The target is the crossover junction endodeoxyribonuclease RuvC from Candidatus Azambacteria, possibly a single domain of it, and belongs to a family of enzymes that cut Holliday junctions. The site is a mostly helical surface flanked by loops, and the binder is an 81-residue minibinder. All structures and outcomes described here are computed, and no shift in binding has been confirmed by measurement.

Target sequence: MIIMGIDPGDTLIGFGVLSKNSAGLSLVDHGCLKTGPGNAPEKLASLETQLEAVLARHKPDIVGIEELFFFKNAKTVIRVAQARGAIMALCVRKNIRVLEFTPLQIKQAVTGYGRAEKKQVQRMLERIFQLKKPLKQDDAADALAAAWCAAQSYAMLDALR

Starting binder sequence: MKEAVLKAAKRIAEKTGLKVSVDFFELDGFPYAQINLKSPDDNFLSLYIFLDSPDFKVDDDGNLVPMSNGIVGKILRRLLQ

Here is the predicted structure of the unmutated complex.
Amino acid sequence: MIIMGIDPGDTLIGFGVLSKNSAGLSLVDHGCLKTGPGNAPEKLASLETQLEAVLARHKPDIVGIEELFFFKNAKTVIRVAQARGAIMALCVRKNIRVLEFTPLQIKQAVTGYGRAEKKQVQRMLERIFQLKKPLKQDDAADALAAAWCAAQSYAMLDALR
Amino acid sequence: MKEAVLKAAKRIAEKTGLKVSVDFFELDGFPYAQINLKSPDDNFLSLYIFLDSPDFKVDDDGNLVPMSNGIVGKILRRLLQ
């Protein structure tokens, strides 16, 4: 089973890919997709093309994504919402299940504490996956946290029925 | 808190038949528990809980009580049901 987390930022889309096996969850890949040049529609089309390639390469069964909150600035909120819409539509077209989570749900899934500091969440993920280098970009760390949360949420629905 | 986590793990194993183990570690000076759950079908799940997290409390009987609607709390509540 392949679980992907996606974190749509203003100029970057983070992704993290996990594989579920008999030893638990393994990190397969992580990274960021950068917007190309151009106006907002052209940037969105570029991101959609890049995301489609990542989805085709990894073929996730489940995508986890953070819910949008009211308190981001207006320009960031609009761009994030547009990216989220494109991501969700693409997943539906490819029959990929999408799960949405609040920031508190994601933080608690990683640490058992919904109000953990963002740095604590990142540090816990680095510990869990025994990463040799710190996660360099917040969007990749946030995407990996969302993937972890989706994997645990799916395990609750599937293994505990 | 450690005792409550160990008690919860024992009850989960007894109730569900899952193989359960618990390890305690620190992350940057903050103690946490790792609860490992393994089913006979080779499904493996690890839960991580900071021991000072207010999302969990210990009741008068020493039982671990989830205090929020987080995923870890929901999993534990379901397994201890």

In the starting model, the binder's third strand forms backbone hydrogen bonds with the target's Thr111, Gly112 and Gln152. Its first two strands lie against the target helix bearing Met124 and Arg127, and its second helix runs from the target's Gln108 toward Met156 and Leu160. Each step alters the current lead, the best design so far, and is judged against it.

The first step is Leu18Phe, at a binder loop residue with no lasting contact with the target. The change seems, by prediction, to help binding, and the variant becomes the current lead. Phe18 makes no steady contact either. Elsewhere, the binder's Ile71 gains packing on the target's Ala109 and Met156, while its Asp55 loses a hydrogen bond to Gln108 and its Leu79 leaves Leu160. Any benefit is probably indirect, perhaps through how the larger ring settles the binder's fold.

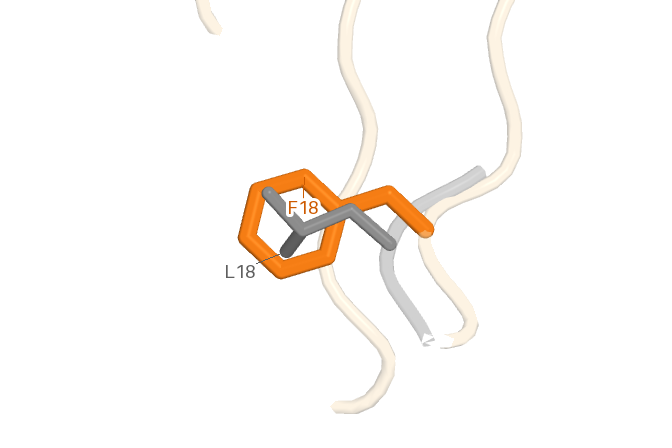
Leu18Phe, with the old side chain in gray and the new in orange; target residues, blue in these close-ups, are too distant to appear here. Each close-up shows one of several predicted models, with close polar atoms joined by dashes; the discussion ignores those that don't recur across predictions.

Gly70His places a side chain on a binder loop where glycine only grazes the target's Gln108. With it, the binder may well bind far less avidly in the model, and the change is dropped. His70 packs on the target's Gln108 and Gly112 and hydrogen-bonds to the Gly112 backbone, but the binder's Ser68 loses its bond to Gln108 and Ile71 leaves Gln152. The loop may need glycine's small size or backbone freedom more than it needs new contacts.

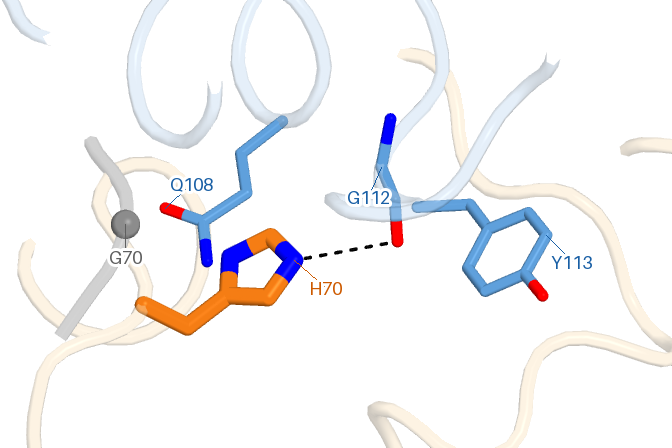
Gly70His with the target's Gln108, Gly112 and Tyr113.

Lys74Gln alters a residue of the second helix that brushes the target's Met156. It seems that this change, placed in the current lead, is inconsequential for predicted binding, and it is not kept. Gln74 packs on Met156, but neither this closer contact nor the loss of charge appears to matter much.

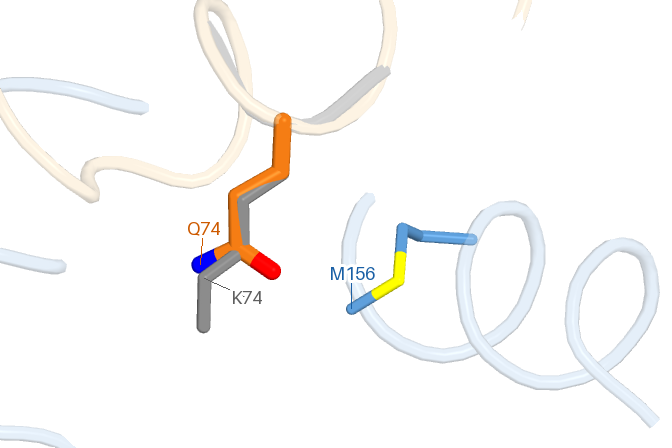
Lys74Gln with the target's Met156.

Asp55Glu lengthens a binder loop residue that packs on the target's Tyr113 and hydrogen-bonds to the backbone of Gly114. For this variant, we would expect binding to be far weaker than the current lead's, and aspartate stays. Glu55 keeps both contacts and also bonds to and packs on the target's Gln108, while the backbones of the binder's Ile71 and Val72 lose their bonds to that residue. The extra methylene may let the acid intrude on the way the second helix holds Gln108.

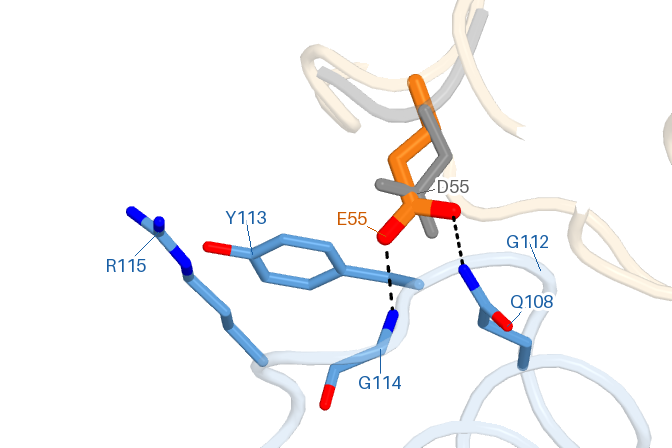
Asp55Glu with the target's Gln108, Tyr113 and Gly114.

Asn43Lys/Phe44Pro/Lys74Gln combines the earlier helix change with two in the third strand. Asn43 has no steady target contact, Phe44 rests on the target's Ala23 and Gly24, and Lys74 lies lightly against Met156. The combination seems to help predicted binding, and all three changes enter the current lead. Pro44 packs on the target's Ser22 and Gly24, Gln74 packs on Met156, and Lys43 has no stable partner in this model. Since Lys74Gln alone was neutral, the gain probably involves the strand changes, though they cannot be separated. Proline may stiffen the backbone in a shape that suits the target's loop.

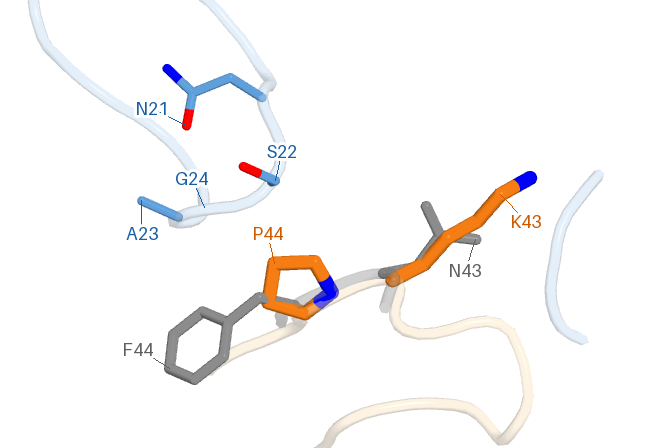
Phe44Pro and Asn43Lys with the target's Asn21, Ser22, Ala23 and Gly24.

Tyr48Val shrinks a third-strand residue that pairs its backbone with the target's Gly112 and packs on Met124, Ile128 and Trp148. With valine, the binder is predicted to bind far less avidly, so tyrosine is retained. Val48 preserves the backbone pairing and touches the target's Thr111 and Met124, but no longer reaches Ile128 or Trp148. The binder's Ile71 and Val72 also lose their bonds to Gln108. The likely cost is a hydrophobic pocket left partly empty.

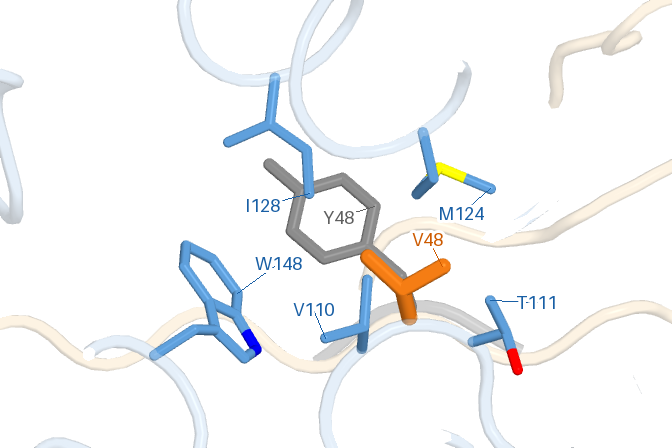
Tyr48Val with the target's Thr111, Met124, Ile128 and Trp148.

In Pro44Glu/Leu47Gln/Pro54Ser, the binder's Pro44 starts against the target's Ser22 and Gly24, Leu47 just reaches Gln152, and Pro54 packs on Tyr113. These changes appear strongly unfavorable to computed binding and are discarded. Glu44 makes a backbone hydrogen bond to the target's Lys20, Gln47 remains marginal, and Ser54 keeps only a faint contact with Tyr113. The binder's Glu26 and Tyr32 lose their bonds to Arg127, and Phe50 stops packing on Thr111. Removing two prolines and a leucine could loosen the binder, but no single change can be blamed.

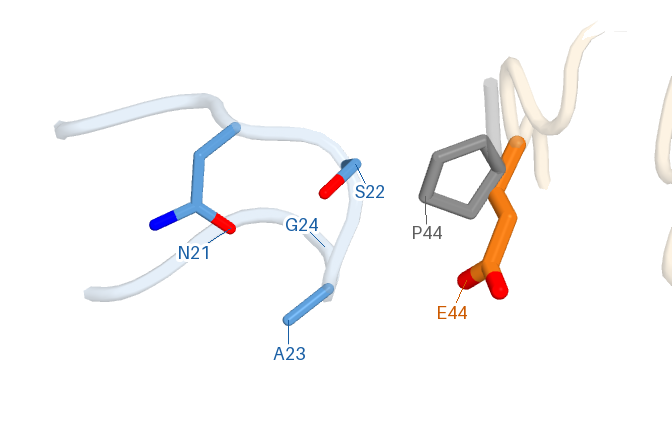
Pro44Glu with the target's Asn21, Ser22, Ala23 and Gly24.

Phe18Leu/Leu45Gln/Phe56Tyr restores the original residue 18, which lacks steady target contact, and alters two strand residues. Leu45 skims the target's Gln152 and Ala155, and Phe56 packs on Gly112. We would expect binding to be much weaker than the current lead's, and none of the changes is kept. Gln45 hydrogen-bonds to the target's Gln152, Tyr56 trades Gly112 for a bond to Gln108, and Leu18 stays clear. The new bonds may not repay the cost of stripping water from polar groups, and undoing the first step may contribute.

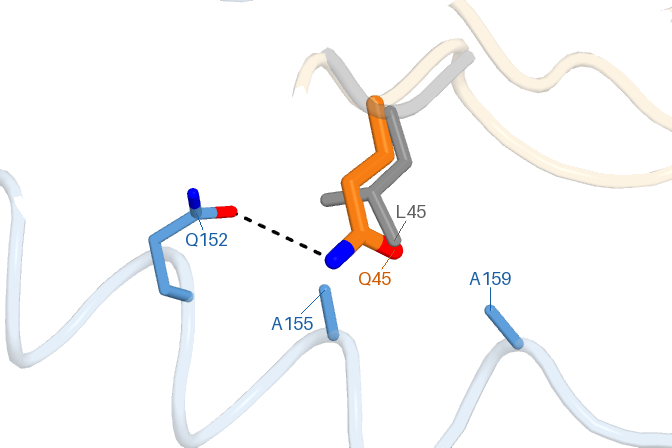
Leu45Gln with the target's Gln152, Ala155 and Ala159.

Gly73Thr adds a side chain in the second helix, where glycine scarcely meets the target's Gln108. The change seems to help in the prediction, and the variant becomes the current lead. Thr73 packs on Gln108 and hydrogen-bonds to it through both backbone and side chain, and the binder's Asp55 regains its own bond to that residue. A small hydroxyl-bearing side chain plausibly completes the polar surroundings of the glutamine's amide without displacing its other partners.

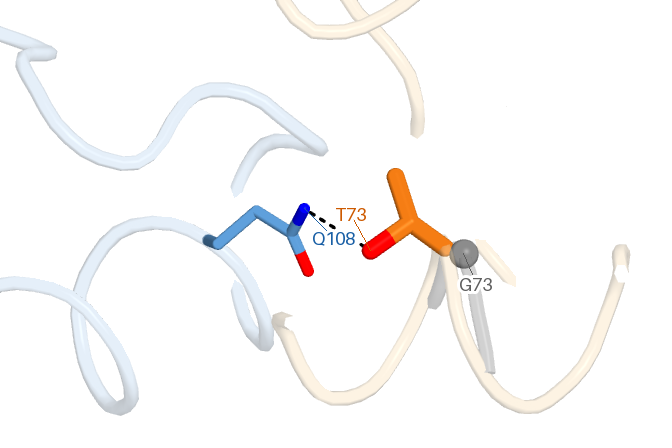
Gly73Thr with the target's Gln108.

Lys38Thr/Ile49Asn/Ile75Trp spans two strands and the second helix. Lys38 lies at the edge of the target's Ser22, Ile49 grazes Thr111 and Gly112, and Ile75 packs on Met156. With these changes, the modelled binder may well bind far less avidly, and the current lead stands. Thr38 has no steady contact, Asn49 remains peripheral, and Trp75 covers the target's Met156 and Ala159. The binder's bonds from Glu26 and Tyr32 to Arg127 disappear. Either the bulky tryptophan or the loss of a strand-favoring isoleucine could be responsible.

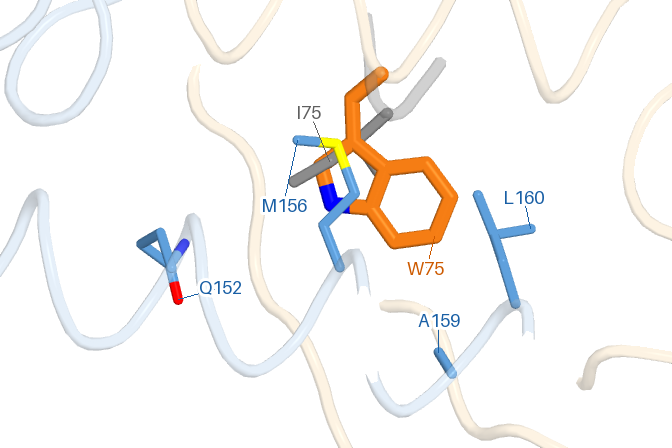
Ile75Trp with the target's Gln152, Met156, Ala159 and Leu160.

Asp55Gln returns to the binder's loop aspartate, which now bonds to the target's Gln108 and Gly114 backbone and packs on Tyr113. The change appears highly unfavorable to predicted binding and is rejected. The variant cannot be placed reliably on the target, so its contacts are unknown. Glutamate kept the charge and also fared badly, which suggests that aspartate's short reach matters here.

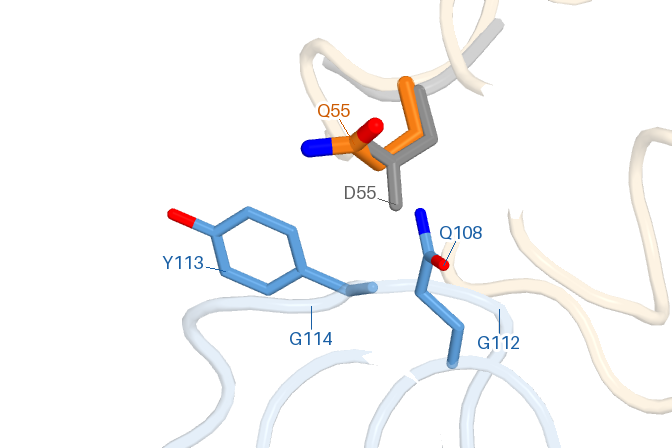
Asp55Gln with the target's Gln108, Gly112, Tyr113 and Gly114.

In Glu26Asp/Ile49Gln/Ser68Asp, the binder's Glu26 begins with a backbone bond to the target's Arg127, Ile49 with slight contact to Thr111 and Gly112, and Ser68 with a bond to Gln108. For this variant, we would expect far weaker binding than the current lead's, and it is set aside. Asp26 loses steady contact, Gln49 packs on the target's Gly112 and bonds to its backbone, and Asp68 maintains the bond to Gln108. Both polar replacements of Ile49 occur in poor variants, hinting that it supports the binder's fold, although neither is tested alone.

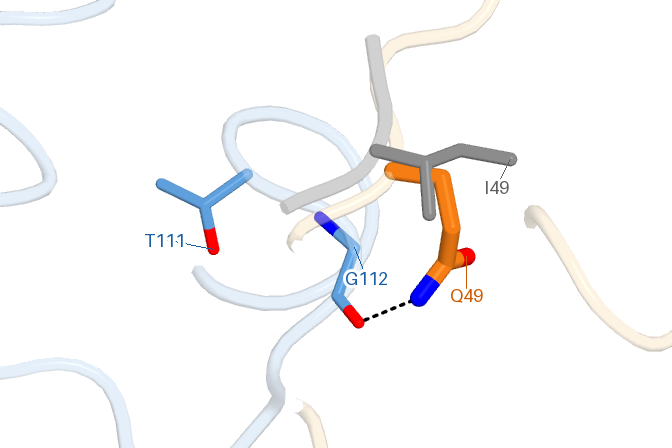
Ile49Gln with the target's Thr111 and Gly112.

Phe25Met/Lys38Arg/Pro54Leu alters two binder residues in glancing contact, Phe25 with the target's Arg127 and Lys38 with Ser22, along with Pro54, which packs on Tyr113. The changes seem to do nothing for predicted binding and are not carried forward. Met25 stays marginal, Arg38 bonds to the target's Ser22 backbone, and Leu54 still packs on Tyr113. Unless the effects cancel, position 54 can apparently use another nonpolar side chain against that ring.

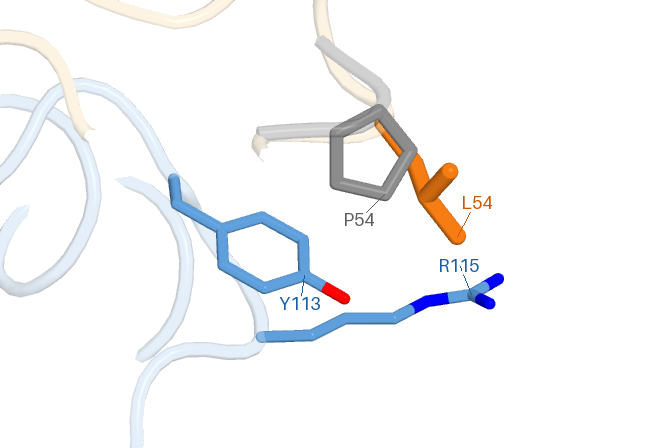
Pro54Leu with the target's Tyr113 and Arg115.

Leu45Pro alters the third-strand leucine that skims the target's Gln152 and Ala155. With proline, the binder may well bind just as before in the model, so leucine remains. Pro45 packs on the target's Trp148, Ala151, Gln152 and Ala155. The binder's Glu26 and Tyr32 lose their bonds to Arg127, while Phe25 gains packing on Met124 and Arg127. Gains and losses may balance, and the same lost bonds are therefore unlikely to explain the earlier poor variants by themselves.

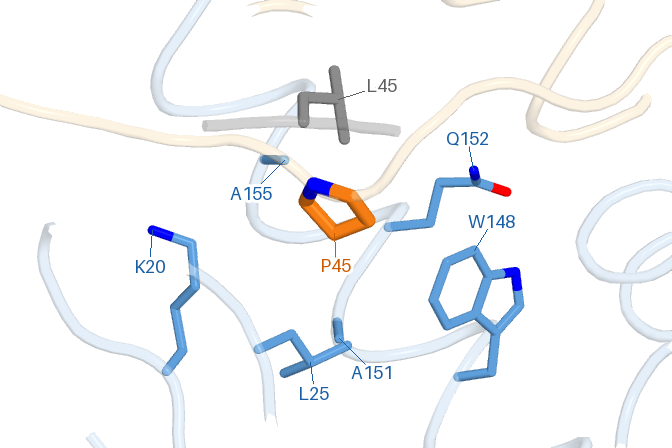
Leu45Pro with the target's Trp148, Ala151, Gln152 and Ala155.

Leu27Glu puts a charge on the first strand, where leucine packs on the target's Arg123, Met124 and Arg127. It seems that the change is strongly unfavorable to predicted binding, and it is dropped. Glu27 forms a salt bridge with Arg127 and packs against it, but leaves Arg123 and Met124, and the binder's Glu26 loses its backbone bond. An exposed ion pair probably cannot replace leucine's cover of the methionine and the arginines' aliphatic stems.

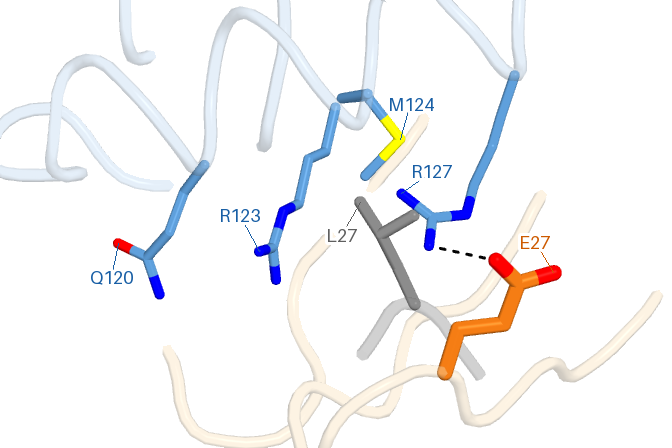
Leu27Glu with the target's Gln120, Arg123, Met124 and Arg127.

Arg78Met removes a charge from the second helix, where arginine packs on the target's Leu160. We would expect binding on par with the current lead's, and the change is not adopted. Met78 touches both Met156 and Leu160 of the target, while the binder's Asp55 loses its bond to Gln108. As at position 74, closer contact with Met156 appears to add little.

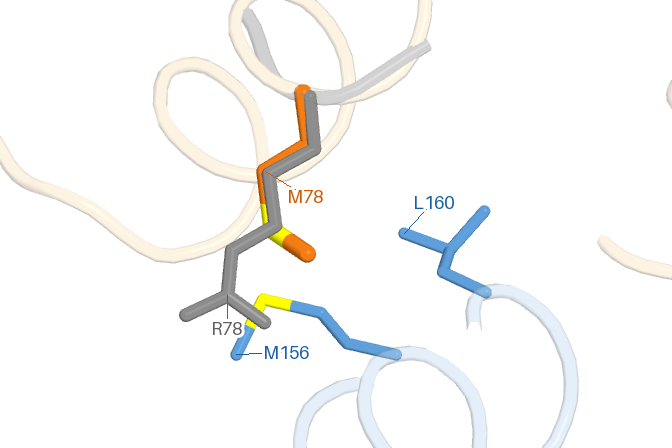
Arg78Met with the target's Met156 and Leu160.

The best design overall is thus the one reached with Gly73Thr. It carries Leu18Phe/Asn43Lys/Phe44Pro/Gly73Thr/Lys74Gln and is predicted to bind far better than the start. Its interface is modelled with confidence and includes a salt bridge from the binder's Lys43 to the target's Asp158, not seen when that lysine was introduced.

Final binder sequence: MKEAVLKAAKRIAEKTGFKVSVDFFELDGFPYAQINLKSPDDKPLSLYIFLDSPDFKVDDDGNLVPMSNGIVTQILRRLLQ

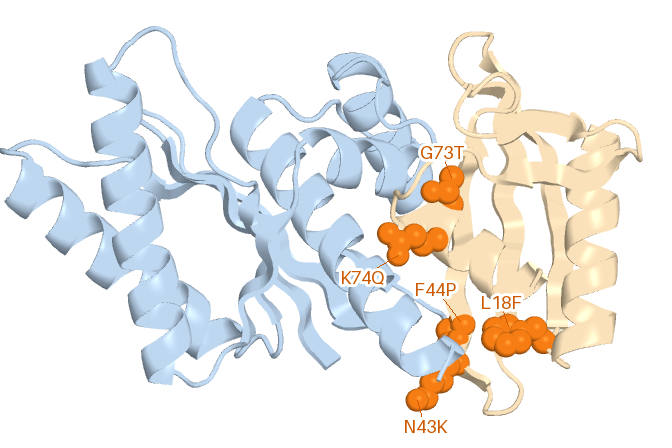
The whole final complex, with the target in pale blue, the binder in pale orange and the side chains that differ from the start as orange spheres.

Against this target, the predictions favor a binder strand paired with Thr111 and Gly112, with a large aromatic at binder position 48 reaching the target's Met124, Ile128 and Trp148. The binder's Phe50 and a nonpolar residue at 27 complete the cover of Met124. Around the target's Gln108, they favor the backbone bonds of binder residues 71 and 72, threonine at 73 and glycine at 70, with a short aspartate at 55 beside the target's Tyr113 and Gly114. Phe18 appears to help indirectly, and Lys43 and Pro44 are supported only as part of a group, while binder positions 45, 74 and 78 show some tolerance. The predictions disfavor shrinking Tyr48, lengthening Asp55, crowding position 70 and trading the packing of Leu27 for a salt bridge.